# Mutating a nanobody against an anti-sigma factor antagonist

The target is an anti-sigma factor antagonist from a Rhodothermaceae bacterium.

Target sequence: MSLNITWEFEDGIRVALLNGRVDSRNALLFKETVVGELEGDDRALILDFVSLDYISSAGLRVVLELAKLYSAPRQFLICGLSSAVQEVFEISGFTQIIKIYKTLEQARDSL

Starting nanobody, numbered sequentially along the chain: DVQLQASGGGSVQAGGSLRLSCVASQNIELILVMGWYRQVPGSQRERVALISKSLIKYAGSVEGRFTISRDNAKNSIYLQMNNLKPEDSAVYYCRAASDGIYWGQGTQVTVSS

Nothing here is measured: the structures are predicted, and every effect on binding is a computed judgment of the modelled interface.

## CDR2 and the edge of CDR3

What does S54A do to the binder, whose S54 hydrogen-bonds to target E32 through both backbone and side chain? Predicted affinity falls sharply, and no reliable binding mode emerges. In this setting, the serine hydroxyl probably helps hold CDR2 against the glutamate.

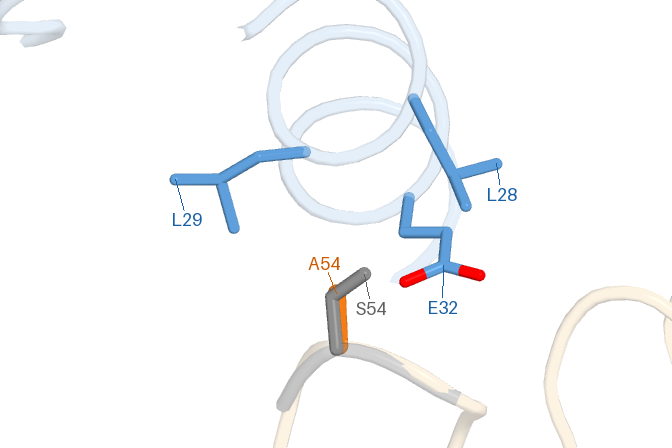
S54A near target L28, L29 and E32, with the old side chain gray, the new one orange and target residues blue. Each close-up shows one of several predicted models, with close polar atoms joined by dashes; the text goes by what most predictions agree on, which may be fewer bonds.

How does S54G/L55F fare, replacing that serine along with binder L55, which only grazes target E32? The modelled interface deteriorates badly, leaving the binder's placement uncertain. The missing hydroxyl could again be responsible, though the bulky phenylalanine may contribute.

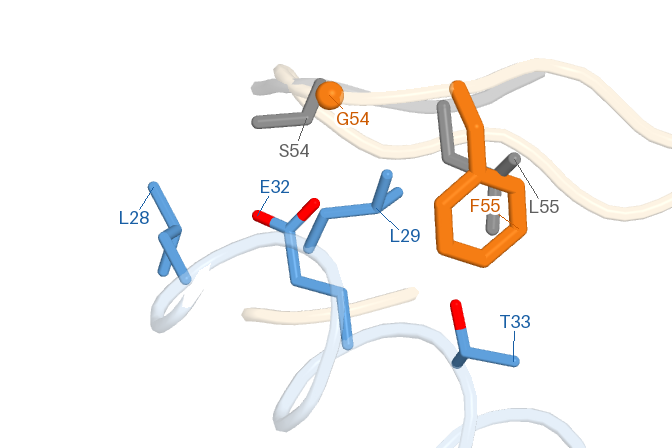
S54G/L55F near target L28, L29, E32 and T33.

Binder D99, in CDR3, just brushes target L69, so what follows from D99M? Predicted affinity falls, and the complex cannot be modelled with confidence. So faint a contact explains little, but the lost charge may matter.

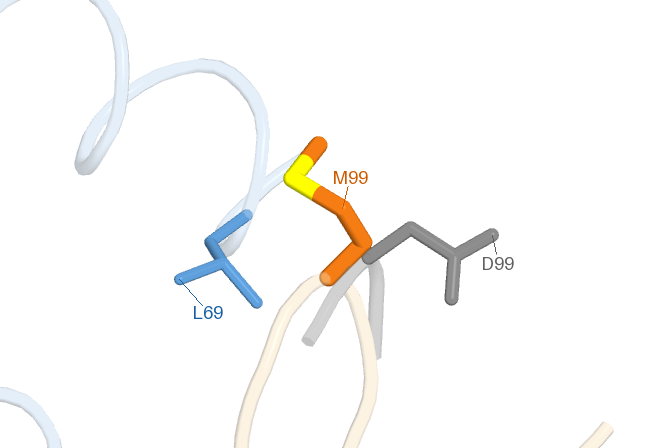
D99M beside target L69.

What about L55R/K57I, which changes the leucine grazing target E32 and the lysine salt-bridged to target E37? The modelled interface deteriorates severely, with no dependable docking. Isoleucine cannot form that bridge, and arginine may fit poorly at 55, but this step cannot separate the two. The starting design remains the parent, the best so far and the base for the next mutation.

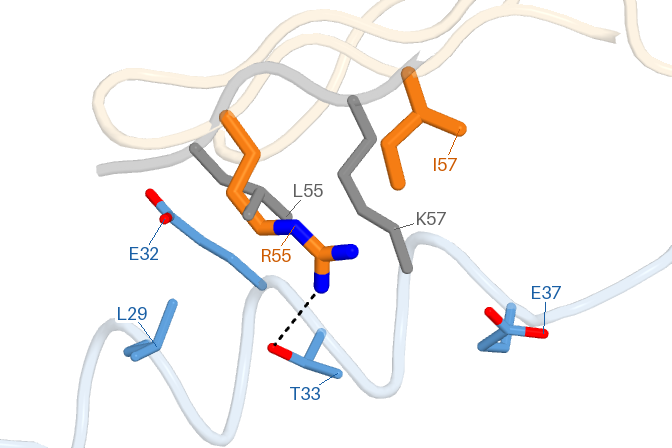
L55R/K57I near target L29, E32, T33 and E37.

## CDR3 and CDR1 along the target's helix and loop

Binder I101 rests against L38, in a target loop. What happens with I101N? The modelled interface improves, and this design becomes the parent. N101 hydrogen-bonds to the backbone of target L38 and E39 and lies against E39, so a small amide probably suits the loop's exposed peptide groups better than a hydrocarbon does.

Other contacts shift too. Binder Y37 meets target E39, and binder L55 meets target L29. Binder R95 takes over from R47 in bonding to the target's G36 backbone, while binder K57 loses its bridge to target E37.

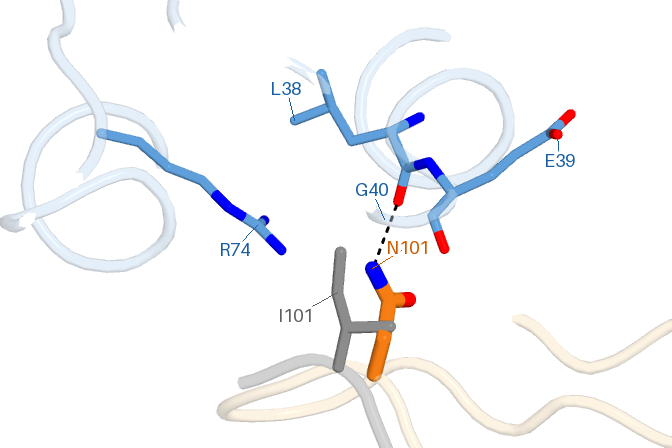
I101N near target L38, E39, G40 and R74.

In CDR1, binder L32 lies against the target's helical K31, E32 and V35. Does L32I make a difference? Predicted affinity rises, and the mutation is carried forward. I32 touches the same residues, so the contacts do not explain the gain; branching nearer the backbone may give a firmer fit.

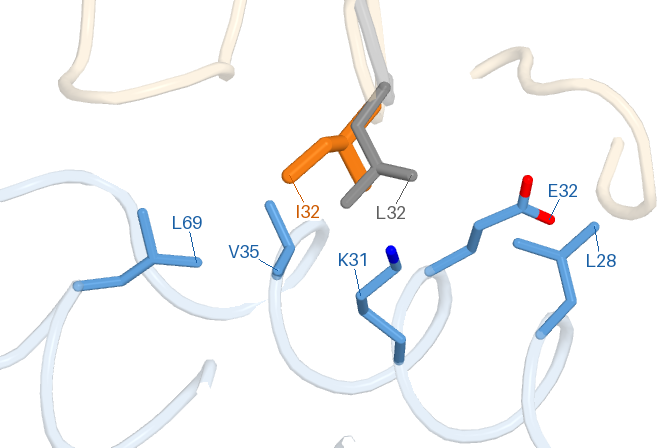
L32I near target L28, K31, E32, V35 and L69.

Where does L55R/N101Q lead, with binder L55 now against target L29 and binder N101 bonded to the L38 and E39 backbone? To a steep fall in predicted affinity and no trustworthy pose. Glutamine may be too long for those bonds, but L55R has also appeared in another heavy loss, so neither can be singled out.

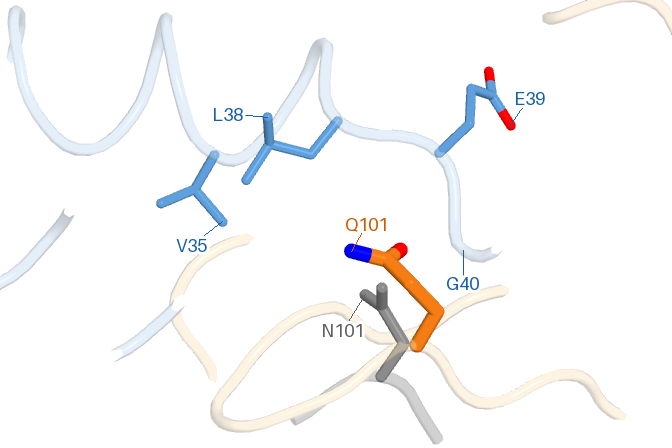
N101Q near target V35, L38, E39 and G40.

How does D99Y change matters, given the aspartate's faint contact with target L69? The modelled interface deteriorates. Y99 does settle against L69, showing that added contact need not help. As with methionine, losing the acid may be the cost.

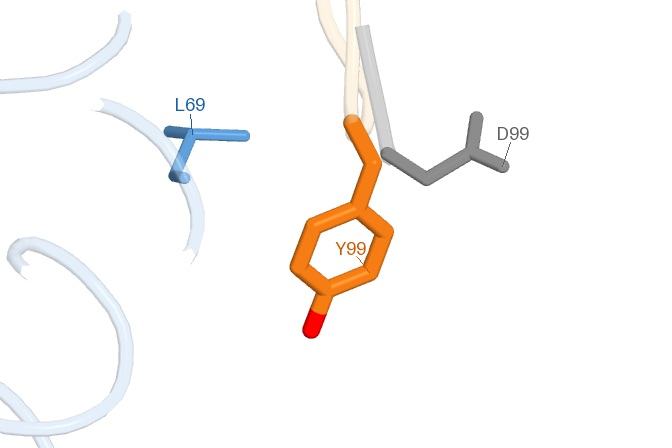
D99Y beside target L69.

What comes of I32A, at the binder residue covering target K31, E32 and V35? Predicted affinity drops a long way, and the docking becomes uncertain. A methyl group is probably too small to cover this patch of helix.

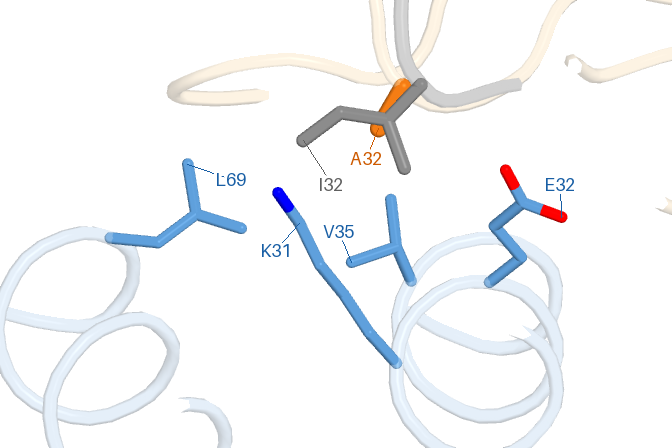
I32A near target K31, E32, V35 and L69.

Next door, binder V33 sits against target E32, V35 and G36. How is V33P received? The modelled interface deteriorates greatly, with no convincing arrangement of the partners. Proline removes a backbone NH and restricts the chain, which may distort CDR1.

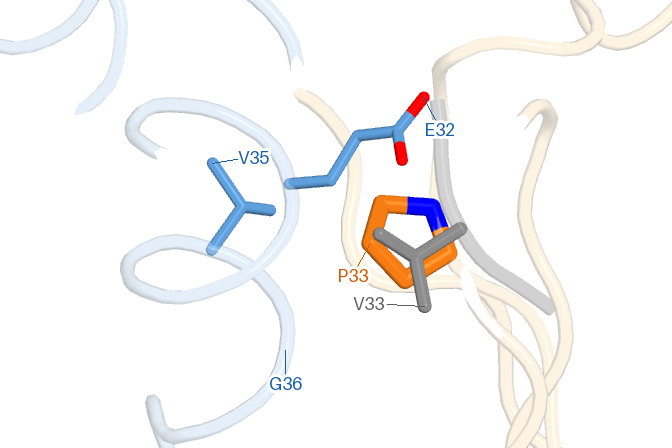
V33P near target E32, V35 and G36.

## The contacts around target E32, L69 and E39

Binder S52 and S54 both hydrogen-bond to target E32, and S54 also touches target L29. What is the effect of S52G/S54A? Predicted affinity rises, giving a new parent. G52 hardly meets E32, but A54 keeps its backbone bond to that residue and nestles against target L28 and L29. Binder L55 gains a backbone bond to E32 as well.

S54A alone was very costly in the starting design, so context matters. Glycine may let the loop settle where its backbone holds the glutamate and alanine reaches the leucines, although the earlier I101N and L32I could also contribute.

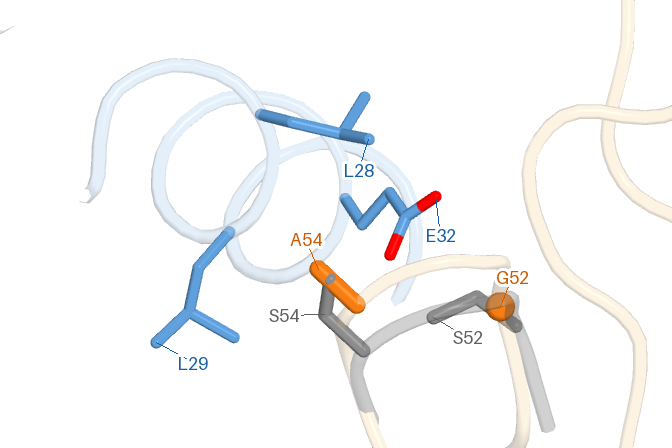
S52G/S54A near target L28, L29 and E32.

And D99E, at the binder aspartate that skims target L69? Predicted affinity is essentially unchanged, and the parent stays. E99 makes only glancing contact with target L69 and R74. Of the replacements tried here, only the acidic one is tolerated, suggesting that charge matters more than contact area.

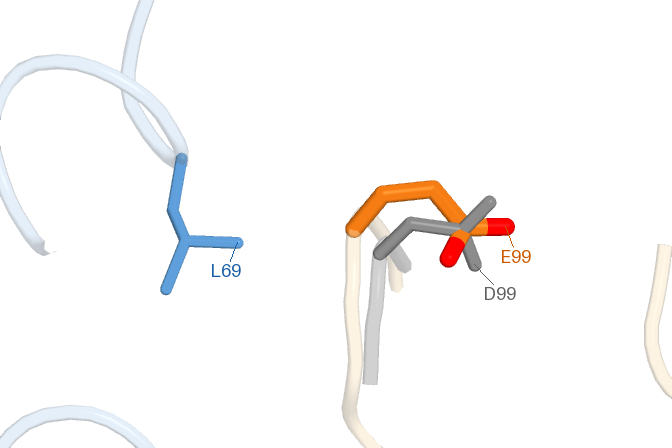
D99E beside target L69.

Binder R95 hydrogen-bonds to the backbone of target V35, G36 and L38, and leans on G36 and E39. What does R95L bring? The modelled interface deteriorates drastically. L95 holds no lasting contact, binder Y37 lets go of target E39, and binder I32 leaves target K31. The bonds from binder R47 to target G36 and binder K57 to target E37 return without compensating. Arginine likely anchors the carbonyls exposed where the helix ends, which leucine cannot do.

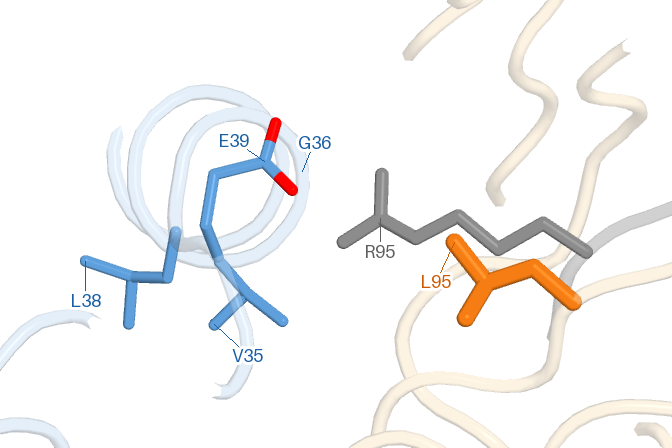
R95L near target V35, G36, L38 and E39.

What of L55E, where the binder's leucine contacts target L29 and E32 and its backbone bonds to E32? Predicted affinity falls heavily. E55 retains the backbone bond and the L29 contact, but binder V33 loses target G36, and binder Y37 and R47 lose their polar links to target E39. An acid beside a leucine and another glutamate may push the whole binder out of position.

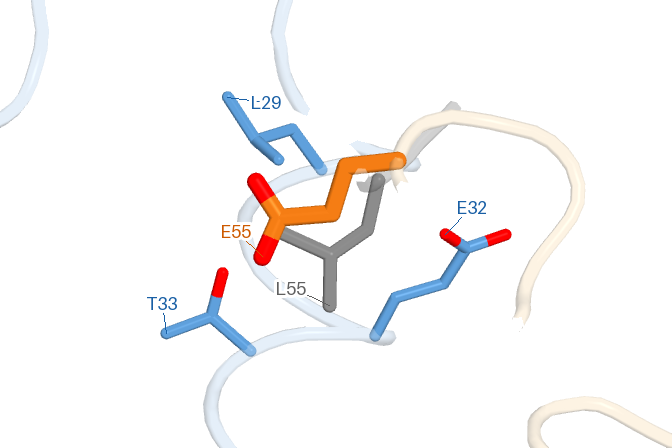
L55E near target L29, E32 and T33.

How does I32M perform at the isoleucine lying on target K31, E32 and V35? The modelled interface deteriorates by a wide margin. M32 makes no persistent contact, and binder N101 loses its bond to the target's E39 backbone. Methionine is hydrophobic but flexible and unbranched, so shape seems to count here.

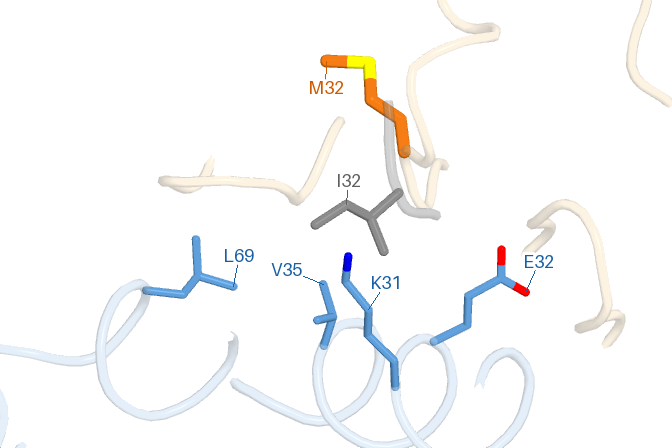
I32M near target K31, E32, V35 and L69.

What results from G52A/R95K, changing the glycine that skims target E32 and the arginine bonded to the target's V35, G36 and L38 backbone? Predicted affinity falls. A52 now presses on E32, while K95 keeps only the L38 bond. Binder I32 and Y37 lose target K31 and E39 respectively, as with R95L. That resemblance suggests lysine is an incomplete substitute for arginine, though A52 may share responsibility.

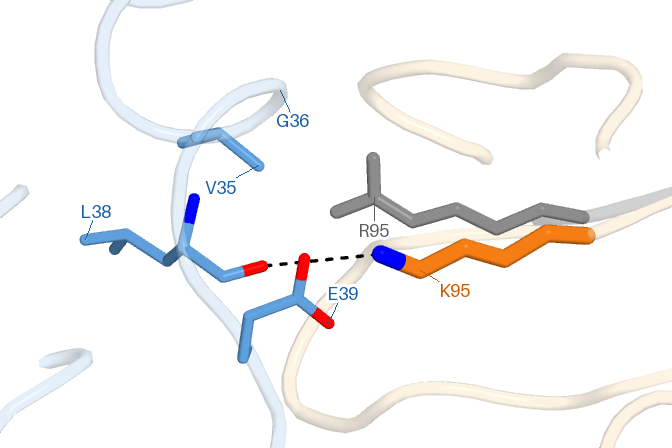
R95K near target V35, G36, L38 and E39.

Binder K53 hydrogen-bonds to target E32 through its backbone. What does K53S do? The modelled interface holds about level, and the parent is retained. S53 makes the same bond, so the lysine side chain probably adds little.

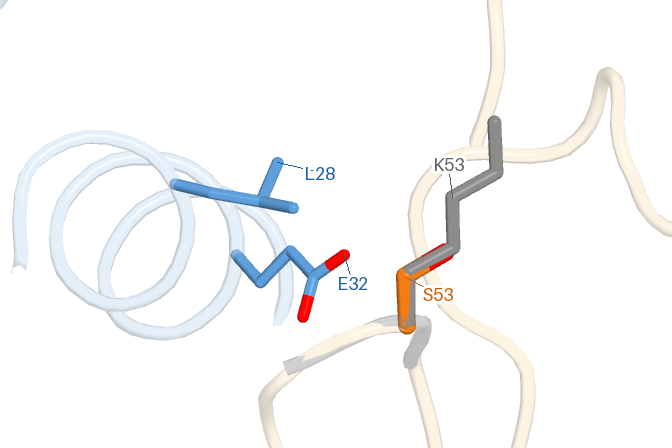
K53S near target L28 and E32.

## The interface as a whole

The best design carries L32I/S52G/S54A/I101N. Its interface is modelled with confidence, and its predicted affinity is far above that of the start.

Final sequence: DVQLQASGGGSVQAGGSLRLSCVASQNIELIIVMGWYRQVPGSQRERVALIGKALIKYAGSVEGRFTISRDNAKNSIYLQMNNLKPEDSAVYYCRAASDGNYWGQGTQVTVSS

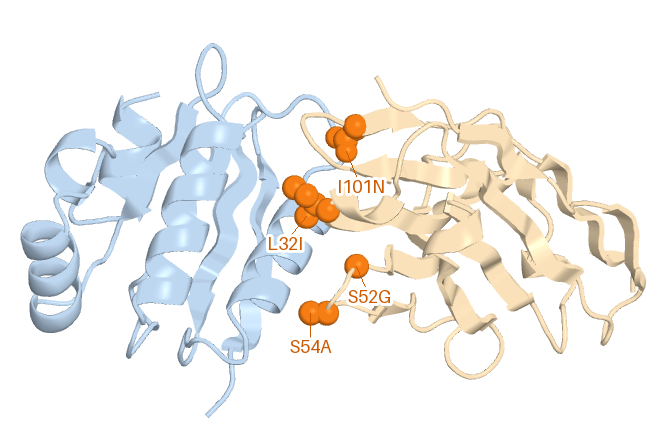
The final complex, with the target pale blue, the binder pale orange and side chains that differ from the start as orange spheres.

Along the target's helix, the predictions favor branched hydrophobic side chains at binder 32 and 33, with isoleucine the best tried at 32. Around target E32, they favor G52 together with A54, so that the backbone of binder 53 to 55 supplies the hydrogen bonds while A54 and L55 cover the nearby target leucines.

Where the helix gives way to a loop, they favor side chains that bond to the target's backbone: arginine at binder 95 and asparagine at 101. Binder Y37 and R47 add polar contacts to target E39, and R47 also pairs with target E37. Binder 53 accepts lysine or serine, and 99 does best with an acid.

The predictions argue against alanine or methionine at binder 32, proline at 33, glutamate at 55, leucine at 95 and large hydrophobic residues at 99. They also caution against removing the S54 hydroxyl by itself from the starting design.